Biochemist: The target is VIN3-like protein 2 from Arabidopsis thaliana: GGTESGLEHCVKIIRQLECSGHIDKNFAQDFLTWYSLRATSQEIRVVKDFIDTFIDDPMALAEQLIDTFDDRVSIKR

The starting antibody Fv is: VH: EVQLQESGAELVRPGTSVKMSCKAAGYTFTDYYMGWVKQRPGHGLEWIGDIHPEFDHVNYNEKFKGKATLTADTSSSTAYMQLSSLTSEDSALYYCARETKITLGKLDYWGQGTLVTVSA VL: DIVMTQSPASLSASVGETVTITCRASENVSIYLTWYQQKQGKSPQLLVYNADNLAEGVPSRFSGSGSGTQFSLKINSLQPEDFGSYYCQHNYGDPSTFGTGTKLEIK

In silico complex, binder last:
């Protein structure tokens, strides 16, 4: 799993995307819940790679996170 | 150790405004939303809104838009709430409470509350 | 707004009893349901989050359950320190809202 510093960085990026309107609040909530509790080490690596690759393009980052992880982050109860 | 210290009780007149403070200590103030909650005897708890100090992003319960204004001062690690156009319905205990990083609205540390009494 | 309805509004019980408090949401809130405990004269304290996870330091006699629109808080073998008020809160969408509360009194 990810480190505490890695989780903190991801949380800041996701909040920035939410606060700027690129992802909605519910996706942000589901994503961070998934990332902290269920994501595998390989999935965390992919998220970090997306963040690094799209650091200067928040719309592209949001699209990649949604396209890649929407099915994984959904919580249907 | 996380501590939230709220400002003292306020006795104010209808039609005026009041501004209360919430000084944070023991954690990185800019990393967390700060929420505000109203409690009246017999009426339970009402979420007013929250503010992210780093992004200066504010979410309001629609019921409190125009009534409450949330601000934050990162240099002093202090969140503020101003209530305007006070009426007797605004007499309540007001808490600041820190939201967790992962779940917005989940309040893990609470201040002691600021009692506001609106009296003619 | 999502309305959170708690039941019962008040409850009397003896030390050692098991009680269950319920919370119903008017709309699906997924797992994002939080329980708080408020003792007389004190600020609320986080008790359960994400429906069934105990906050740090909360005794295992507390348990939460549910998802979607129906949630429960169960307290096994009540202790003297468990008496007070309990509030549910949803954390899914805006605005976050609280239930009306359940006052748990000693019989």
């Amino acid at each position: 799993g990810g480190t505490e510093s890695g989780l903190e960085h991801c949380v800041k990026i996701i909040r920035q995307l939410e606060c700027s309107g690129h992802i909605d609040k519910n996706f942000a909530q589901d994503f961070l819940t998934w990332y902290s509790l269920r994501a595998t080490s390989q999935e965390i690596r992919v998220v970090k790679d997306f963040i690094d690759t799209f650091i200067d393009d928040p719309m592209a980052l949001a699209e990649q996170l949604i396209d890649t992880f929407d099915d994984r982050v959904s919580i249907k109860r | 150790e996380v501590q939230l210290q709220e400002s003292g009780a306020e006795l104010v007149r209808p039609g005026t405004s009041v501004k209360m403070s919430c000084k944070a200590a023991g954690y990185t103030f800019t990393d967390y939303y700060m929420g505000w909650v109203k409690q009246r005897p017999g009426h339970g708890l009402e979420w007013i809104g929250d503010i992210h100090p780093e992004f200066d992003h504010v979410n309001y319960n629609e019921k409190f838009k125009g009534k409450a204004t949330l601000t934050a001062d990162t240099s002093s690690s202090t969140a503020y709430m101003q209530l305007s156009s006070l009426t007797s319905e605004d007499s309540a205990l007001y808490y600041c409470a820190r939201e967790t990083k992962i779940t917005l609205g989940k309040l893990d540390y609470w201040g002691q509350g600021t009692l506001v009494t609106v009296s003619a | 707004d999502i309305v959170m309805t708690q039941s019962p509004a008040s409850l009397s019980a003896s030390v050692g009893e098991t009680v269950t408090i319920t919370c119903r949401a008017s709309e699906n809130v997924s797992i994002y349901l939080t329980w708080y405990q408020q003792k007389q004269g004190k600020s609320p304290q986080l008790l359960v989050y994400n429906a069934d996870n105990l906050a740090e330091g909360v005794p295992s006699r507390f348990s939460g359950s549910g998802s979607g629109t129906q949630f429960s808080l169960k307290i096994n073998s009540l202790q003297p320190e468990d008496f007070g008020s309990y509030y549910c809160q949803h954390n899914y969408g805006d605005p976050s809202t609280f239930g009306t509360g359940t006052k748990l009194e000693i019989k």

Structural biologist: All structures and binding effects here are computed and would need confirming by experiment.

Biochemist: Numbering sequentially along each chain, is the effect of light-chain I31->P on affinity positive, negative, or null?

Structural biologist: Positive, as predicted. In CDR-L1, proline packs against target I75 as isoleucine does. Light-chain S30 gains a backbone hydrogen bond to target R77, and heavy-chain H52 and H57 gain contacts with target C19, though light-chain Y32 loses its bond to target T33. Proline may usefully stiffen the loop. It carries forward.

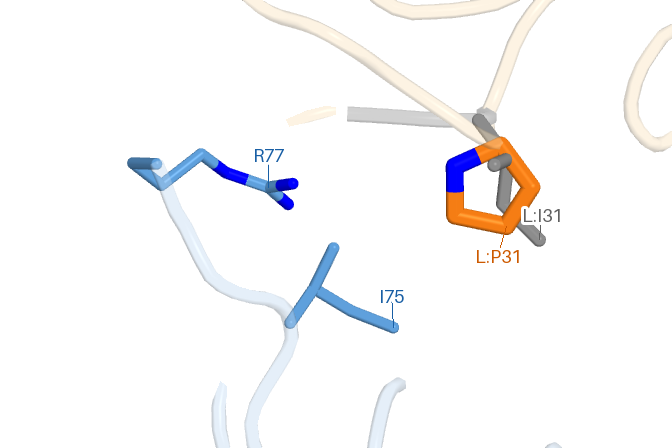
Light-chain I31->P beside target I75 and R77, with the old side chain gray, the new orange and target residues blue. Each close-up shows one of several predicted models, with close polar atoms joined by dashes; a bond that most other predictions lack is treated as absent in the text.

Biochemist: Any binding benefit from heavy-chain L104->A?

Structural biologist: Yes, a predicted benefit, so it stays. This CDR-H3 leucine packs against target R15 and K25, with a backbone hydrogen bond to Q29. Alanine only grazes them, but heavy-chain Y33 now meets target K25, perhaps because there is more room.

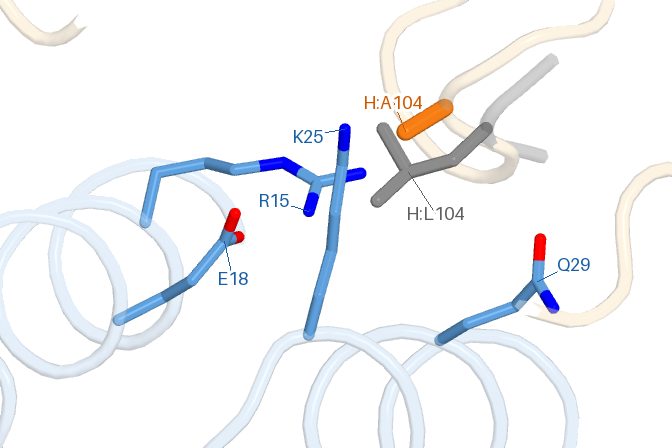
Heavy-chain L104->A with target R15, E18, K25 and Q29.

Biochemist: Do heavy-chain T30->I and V58->A make this a better binder?

Structural biologist: Yes, they do in the prediction, and both are kept. Neither position, in CDR-H1 and CDR-H2 respectively, holds a lasting target contact before or after, so contacts don't explain the gain.

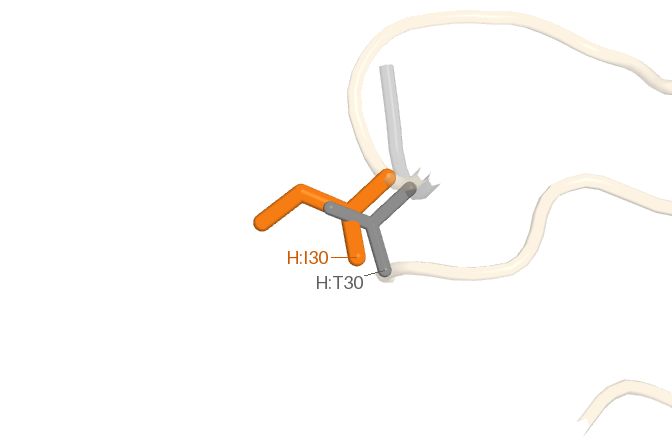
Heavy-chain T30->I, with no target residue near enough to draw.

Biochemist: Could light-chain P31->Y with G93->V cost the binder some grip?

Structural biologist: Yes, the predicted grip loosens sharply. In the running best, P31 meets target I75, and G93 in CDR-L3 makes a backbone hydrogen bond to target N26. The mutant has no reliable placement. Either larger side chain might crowd the interface.

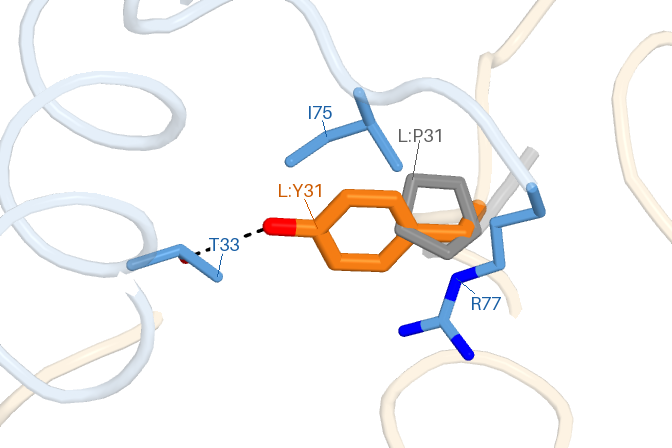
Light-chain P31->Y near target T33, I75 and R77.

Biochemist: What is the effect on affinity of heavy-chain F55->L with light-chain P31->G?

Structural biologist: Strongly negative, by prediction. F55 in CDR-H2 lies against target R15, Q16 and C19, and P31 against target I75. The new binding geometry is uncertain. Losing either the aromatic face or proline's rigidity could be responsible.

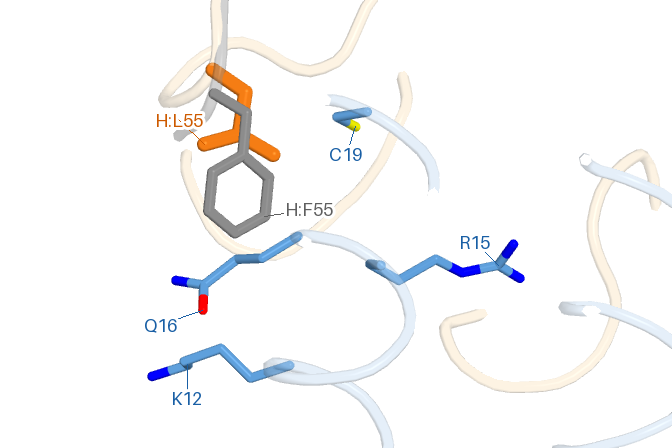
Heavy-chain F55->L near target K12, R15, Q16 and C19.

Biochemist: Any benefit from heavy-chain F55->T with light-chain Y92->T?

Structural biologist: None. The pair is a major predicted liability. It removes the rings that meet the target's R15 helix and, from CDR-L3, its N26 and R77. Threonine may be too small at either site, but no dependable pose shows which.

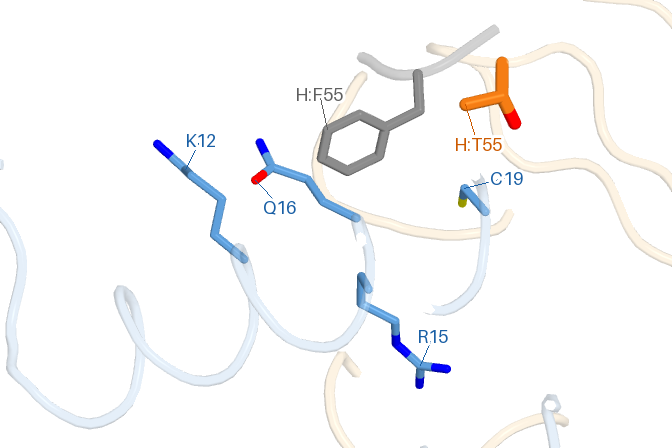
Heavy-chain F55->T near target K12, R15, Q16 and C19.

Biochemist: Do heavy-chain I102->Y and T103->Y make a better binder?

Structural biologist: No, a worse one is predicted. In CDR-H3, position 102 trades target L32 and a backbone hydrogen bond to R15 for L7 and V11. Position 103, previously just brushing target R15 and Q29, packs against T33 and hydrogen-bonds to S36. The bulky rings may displace the loop from a better fit.

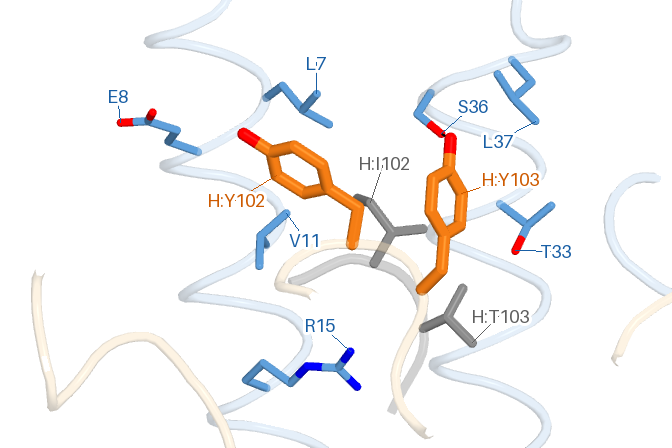
Heavy-chain I102->Y and T103->Y with target L7, V11, R15, T33 and S36.

Biochemist: Could light-chain Y92->R cost some grip?

Structural biologist: No, the predicted grip stays about as before. Arginine forms a salt bridge with target D30, but tyrosine's packing on target N26 and R77 goes, as does light-chain G93's bond to N26. These changes plausibly cancel, and the running best stands.

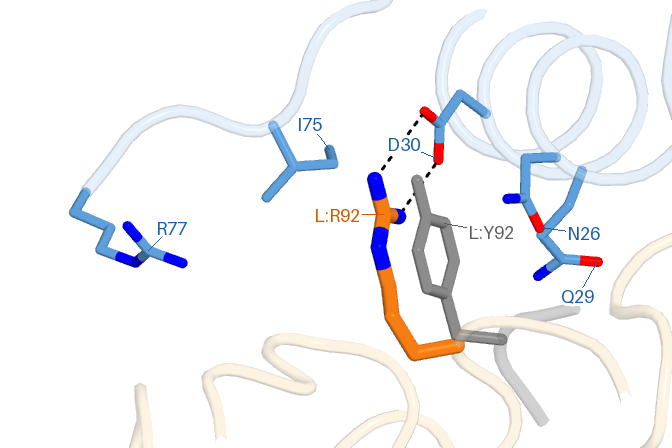
Light-chain Y92->R with target N26, D30 and R77.

Biochemist: Are light-chain S30->Y and P95->T together positive, negative, or null for affinity?

Structural biologist: Positive in the model, and both carry forward. Position 30 in CDR-L1 swaps its backbone bond to target R77 for packing against K76, while 95 in CDR-L3 has no stable contact either way. Heavy-chain E99 replaces light-chain D94 as the salt-bridge partner of target K25. Light-chain Y32 gains target N26 and K76, while light-chain N91 and Y92 let go of target Q29 and N26, respectively. Neither mutation can be credited alone.

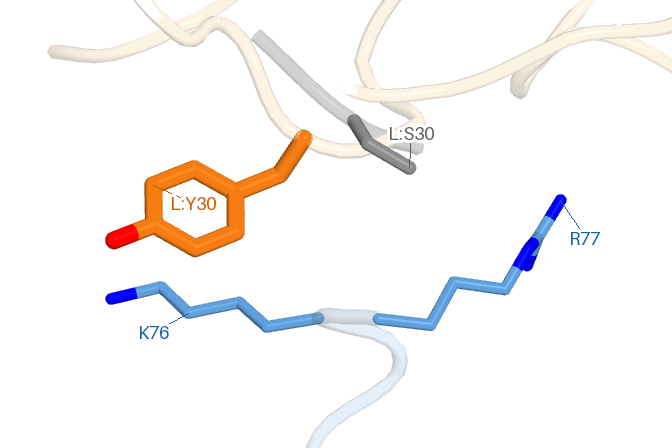
Light-chain S30->Y near target K76 and R77, with the old binder overlaid on the new pose.

Biochemist: Any binding benefit from light-chain D94->S?

Structural biologist: None, it's a large predicted liability. This CDR-L3 aspartate sits near the like-charged target E18, but hydrogen-bonds to the K25 backbone. Serine merely packs against K25, and light-chain N50 and N91 lose their bonds to target Q29 and N26. Aspartate's anchoring seems to outweigh the repulsion.

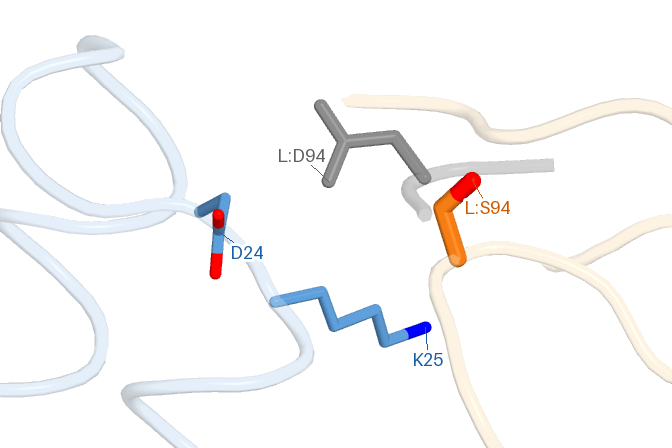
Light-chain D94->S beside target D24 and K25.

Biochemist: Does heavy-chain I102->H make this a better binder?

Structural biologist: No, a far worse one, the model says. Histidine keeps target L32 and adds backbone hydrogen bonding with T33, but drops isoleucine's backbone bond to R15. Heavy-chain K101 loses its salt bridge to target E8, and light-chain N50 its bond to target Q29. As with tyrosine, a polar ring may suit this partly hydrophobic patch poorly.

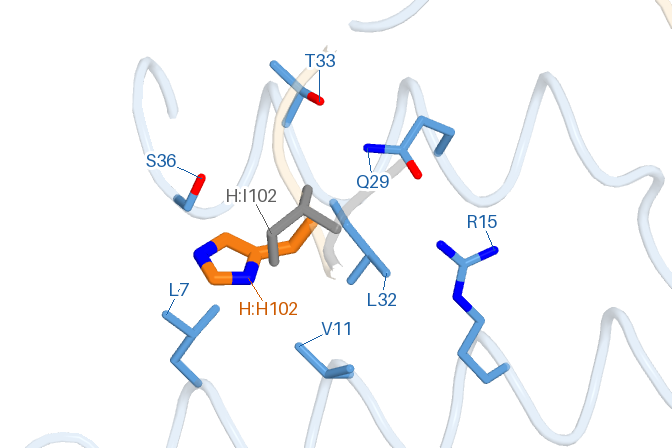
Heavy-chain I102->H with target R15, Q29, L32 and T33.

Biochemist: Could heavy-chain T100->D with light-chain Y92->R cost some grip?

Structural biologist: No, the predicted grip tightens, and both are kept. Position 100 in CDR-H3 stays without a firm contact, and arginine only skims target N26, much as tyrosine does here. Heavy-chain H52 gains target R15, heavy-chain A104 bonds to target Q29, and light-chain D94 meets target D24, though heavy-chain K101 loses target E8. The gain may be indirect. Y92->R alone is neutral in an earlier background, which doesn't establish that aspartate deserves the credit.

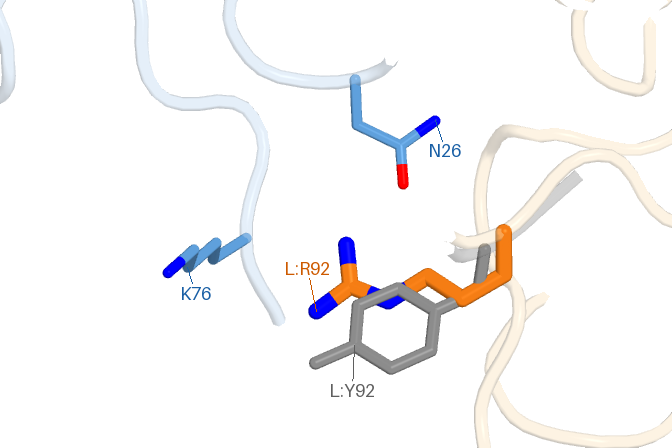
Light-chain Y92->R near target N26 and K76.

Biochemist: What effect does light-chain R92->D have on affinity?

Structural biologist: A strongly negative predicted one, with no trustworthy pose. Arginine's light touch on target N26 explains little. Since tyrosine and arginine are both tolerated, aspartate may be too short, or repelled by target D30.

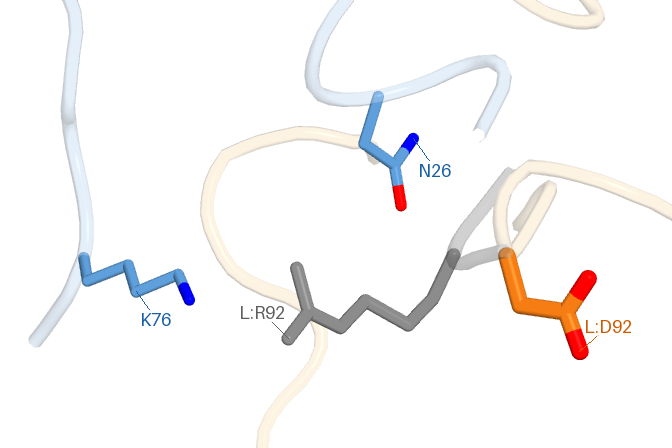
Light-chain R92->D near target N26 and K76, with the variant overlaid on the earlier pose.

Biochemist: Any benefit from heavy-chain T103->I with light-chain Y32->R?

Structural biologist: None, a severe liability is predicted. Position 103 goes from packing against target Q29 to grazing T33. In CDR-L1, Y32 lies across target N26, Q29 and D30, hydrogen-bonding to D30. Arginine bonds to N26 and Q29 and forms a salt bridge with D30, yet light-chain N50 and N91 lose their hydrogen bonds. Either mutation might disturb that network.

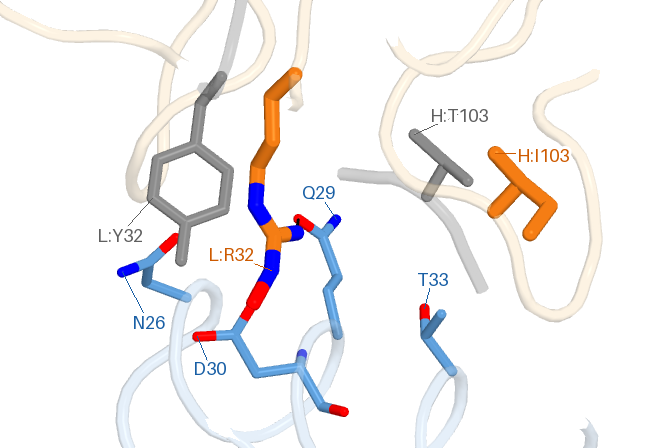
Light-chain Y32->R and heavy-chain T103->I with target N26, Q29, D30 and T33.

Biochemist: Does heavy-chain E99->L make a better binder?

Structural biologist: No, a much worse one by prediction. Glutamate's salt bridge from CDR-H3 to target K25 disappears, and leucine finds no consistent partner. Heavy-chain K101 and I102 gain target E8, L7 and R15, while heavy-chain T103 and A104 release target Q29. The charge pair probably holds the loop in place.

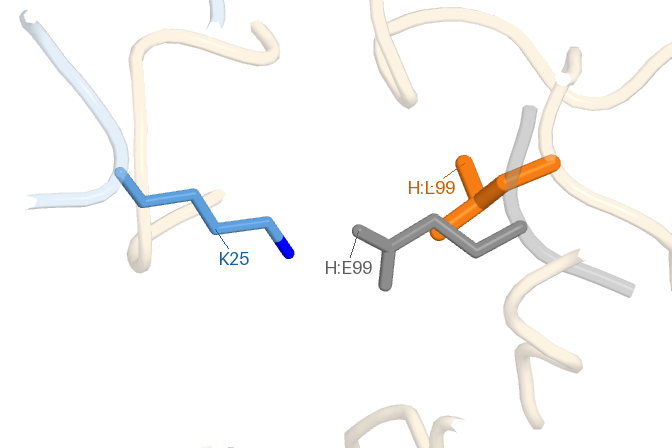
Heavy-chain E99->L beside target K25.

Biochemist: Could heavy-chain F55->I with light-chain Y30->W cost some grip?

Structural biologist: Yes, the modelled grip loosens greatly. Isoleucine still meets target R15, Q16 and C19, and tryptophan packs against target I75 and R77, which tyrosine only brushes. The contacts don't explain the drop. Phenylalanine may fit that helix best, but it is never replaced alone.

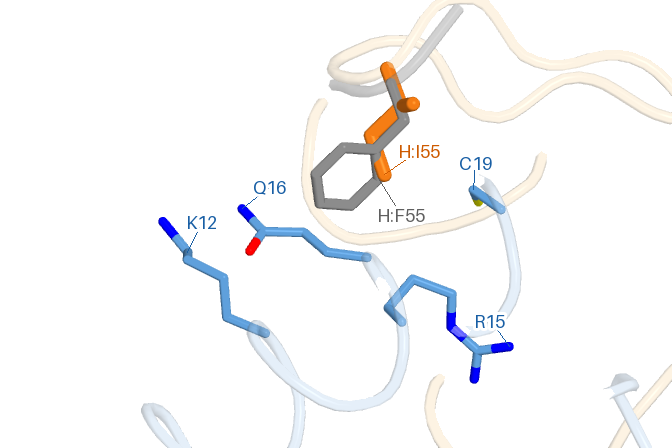
Heavy-chain F55->I with target K12, R15, Q16 and C19.

Biochemist: Which design is best overall?

Structural biologist: The one with heavy-chain T30->I, V58->A, T100->D and L104->A, plus light-chain S30->Y, I31->P, Y92->R and P95->T. It is predicted to bind far better than the start, with a confidently modelled interface.

Its sequence is: VH: EVQLQESGAELVRPGTSVKMSCKAAGYTFIDYYMGWVKQRPGHGLEWIGDIHPEFDHANYNEKFKGKATLTADTSSSTAYMQLSSLTSEDSALYYCAREDKITAGKLDYWGQGTLVTVSA VL: DIVMTQSPASLSASVGETVTITCRASENVYPYLTWYQQKQGKSPQLLVYNADNLAEGVPSRFSGSGSGTQFSLKINSLQPEDFGSYYCQHNRGDTSTFGTGTKLEIK

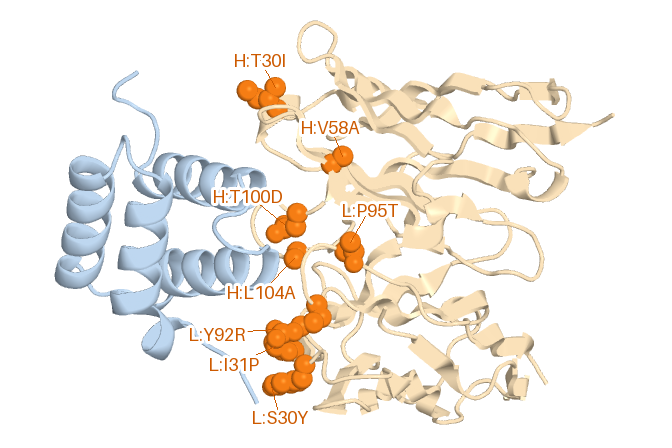
The final complex, with the target pale blue, the binder pale orange and side chains changed from the start as orange spheres.

Biochemist: What does this target want from a binder?

Structural biologist: The predictions favor acidic partners for its lysines: heavy-chain D50 and E99 for K25, and heavy-chain D31 and E54 for K12. Heavy-chain Y33, H52, F55 and H57 lay rings against the target helix carrying R15 and C19. Around target Q29, the heavy-chain preference is for aliphatic I102, modest T103 and small A104.

On the light-chain side, they favor rigid P31 against target I75, aromatic Y32 across target N26, Q29 and D30, and hydrogen bonds from N50, N91, G93 and D94.

They argue against removing the acid at heavy-chain 99 or light-chain 94, adding one at light-chain 92, or putting a polar ring at heavy-chain 102. Replacing heavy-chain F55 or light-chain P31 also looks risky, though that evidence comes only from paired mutations.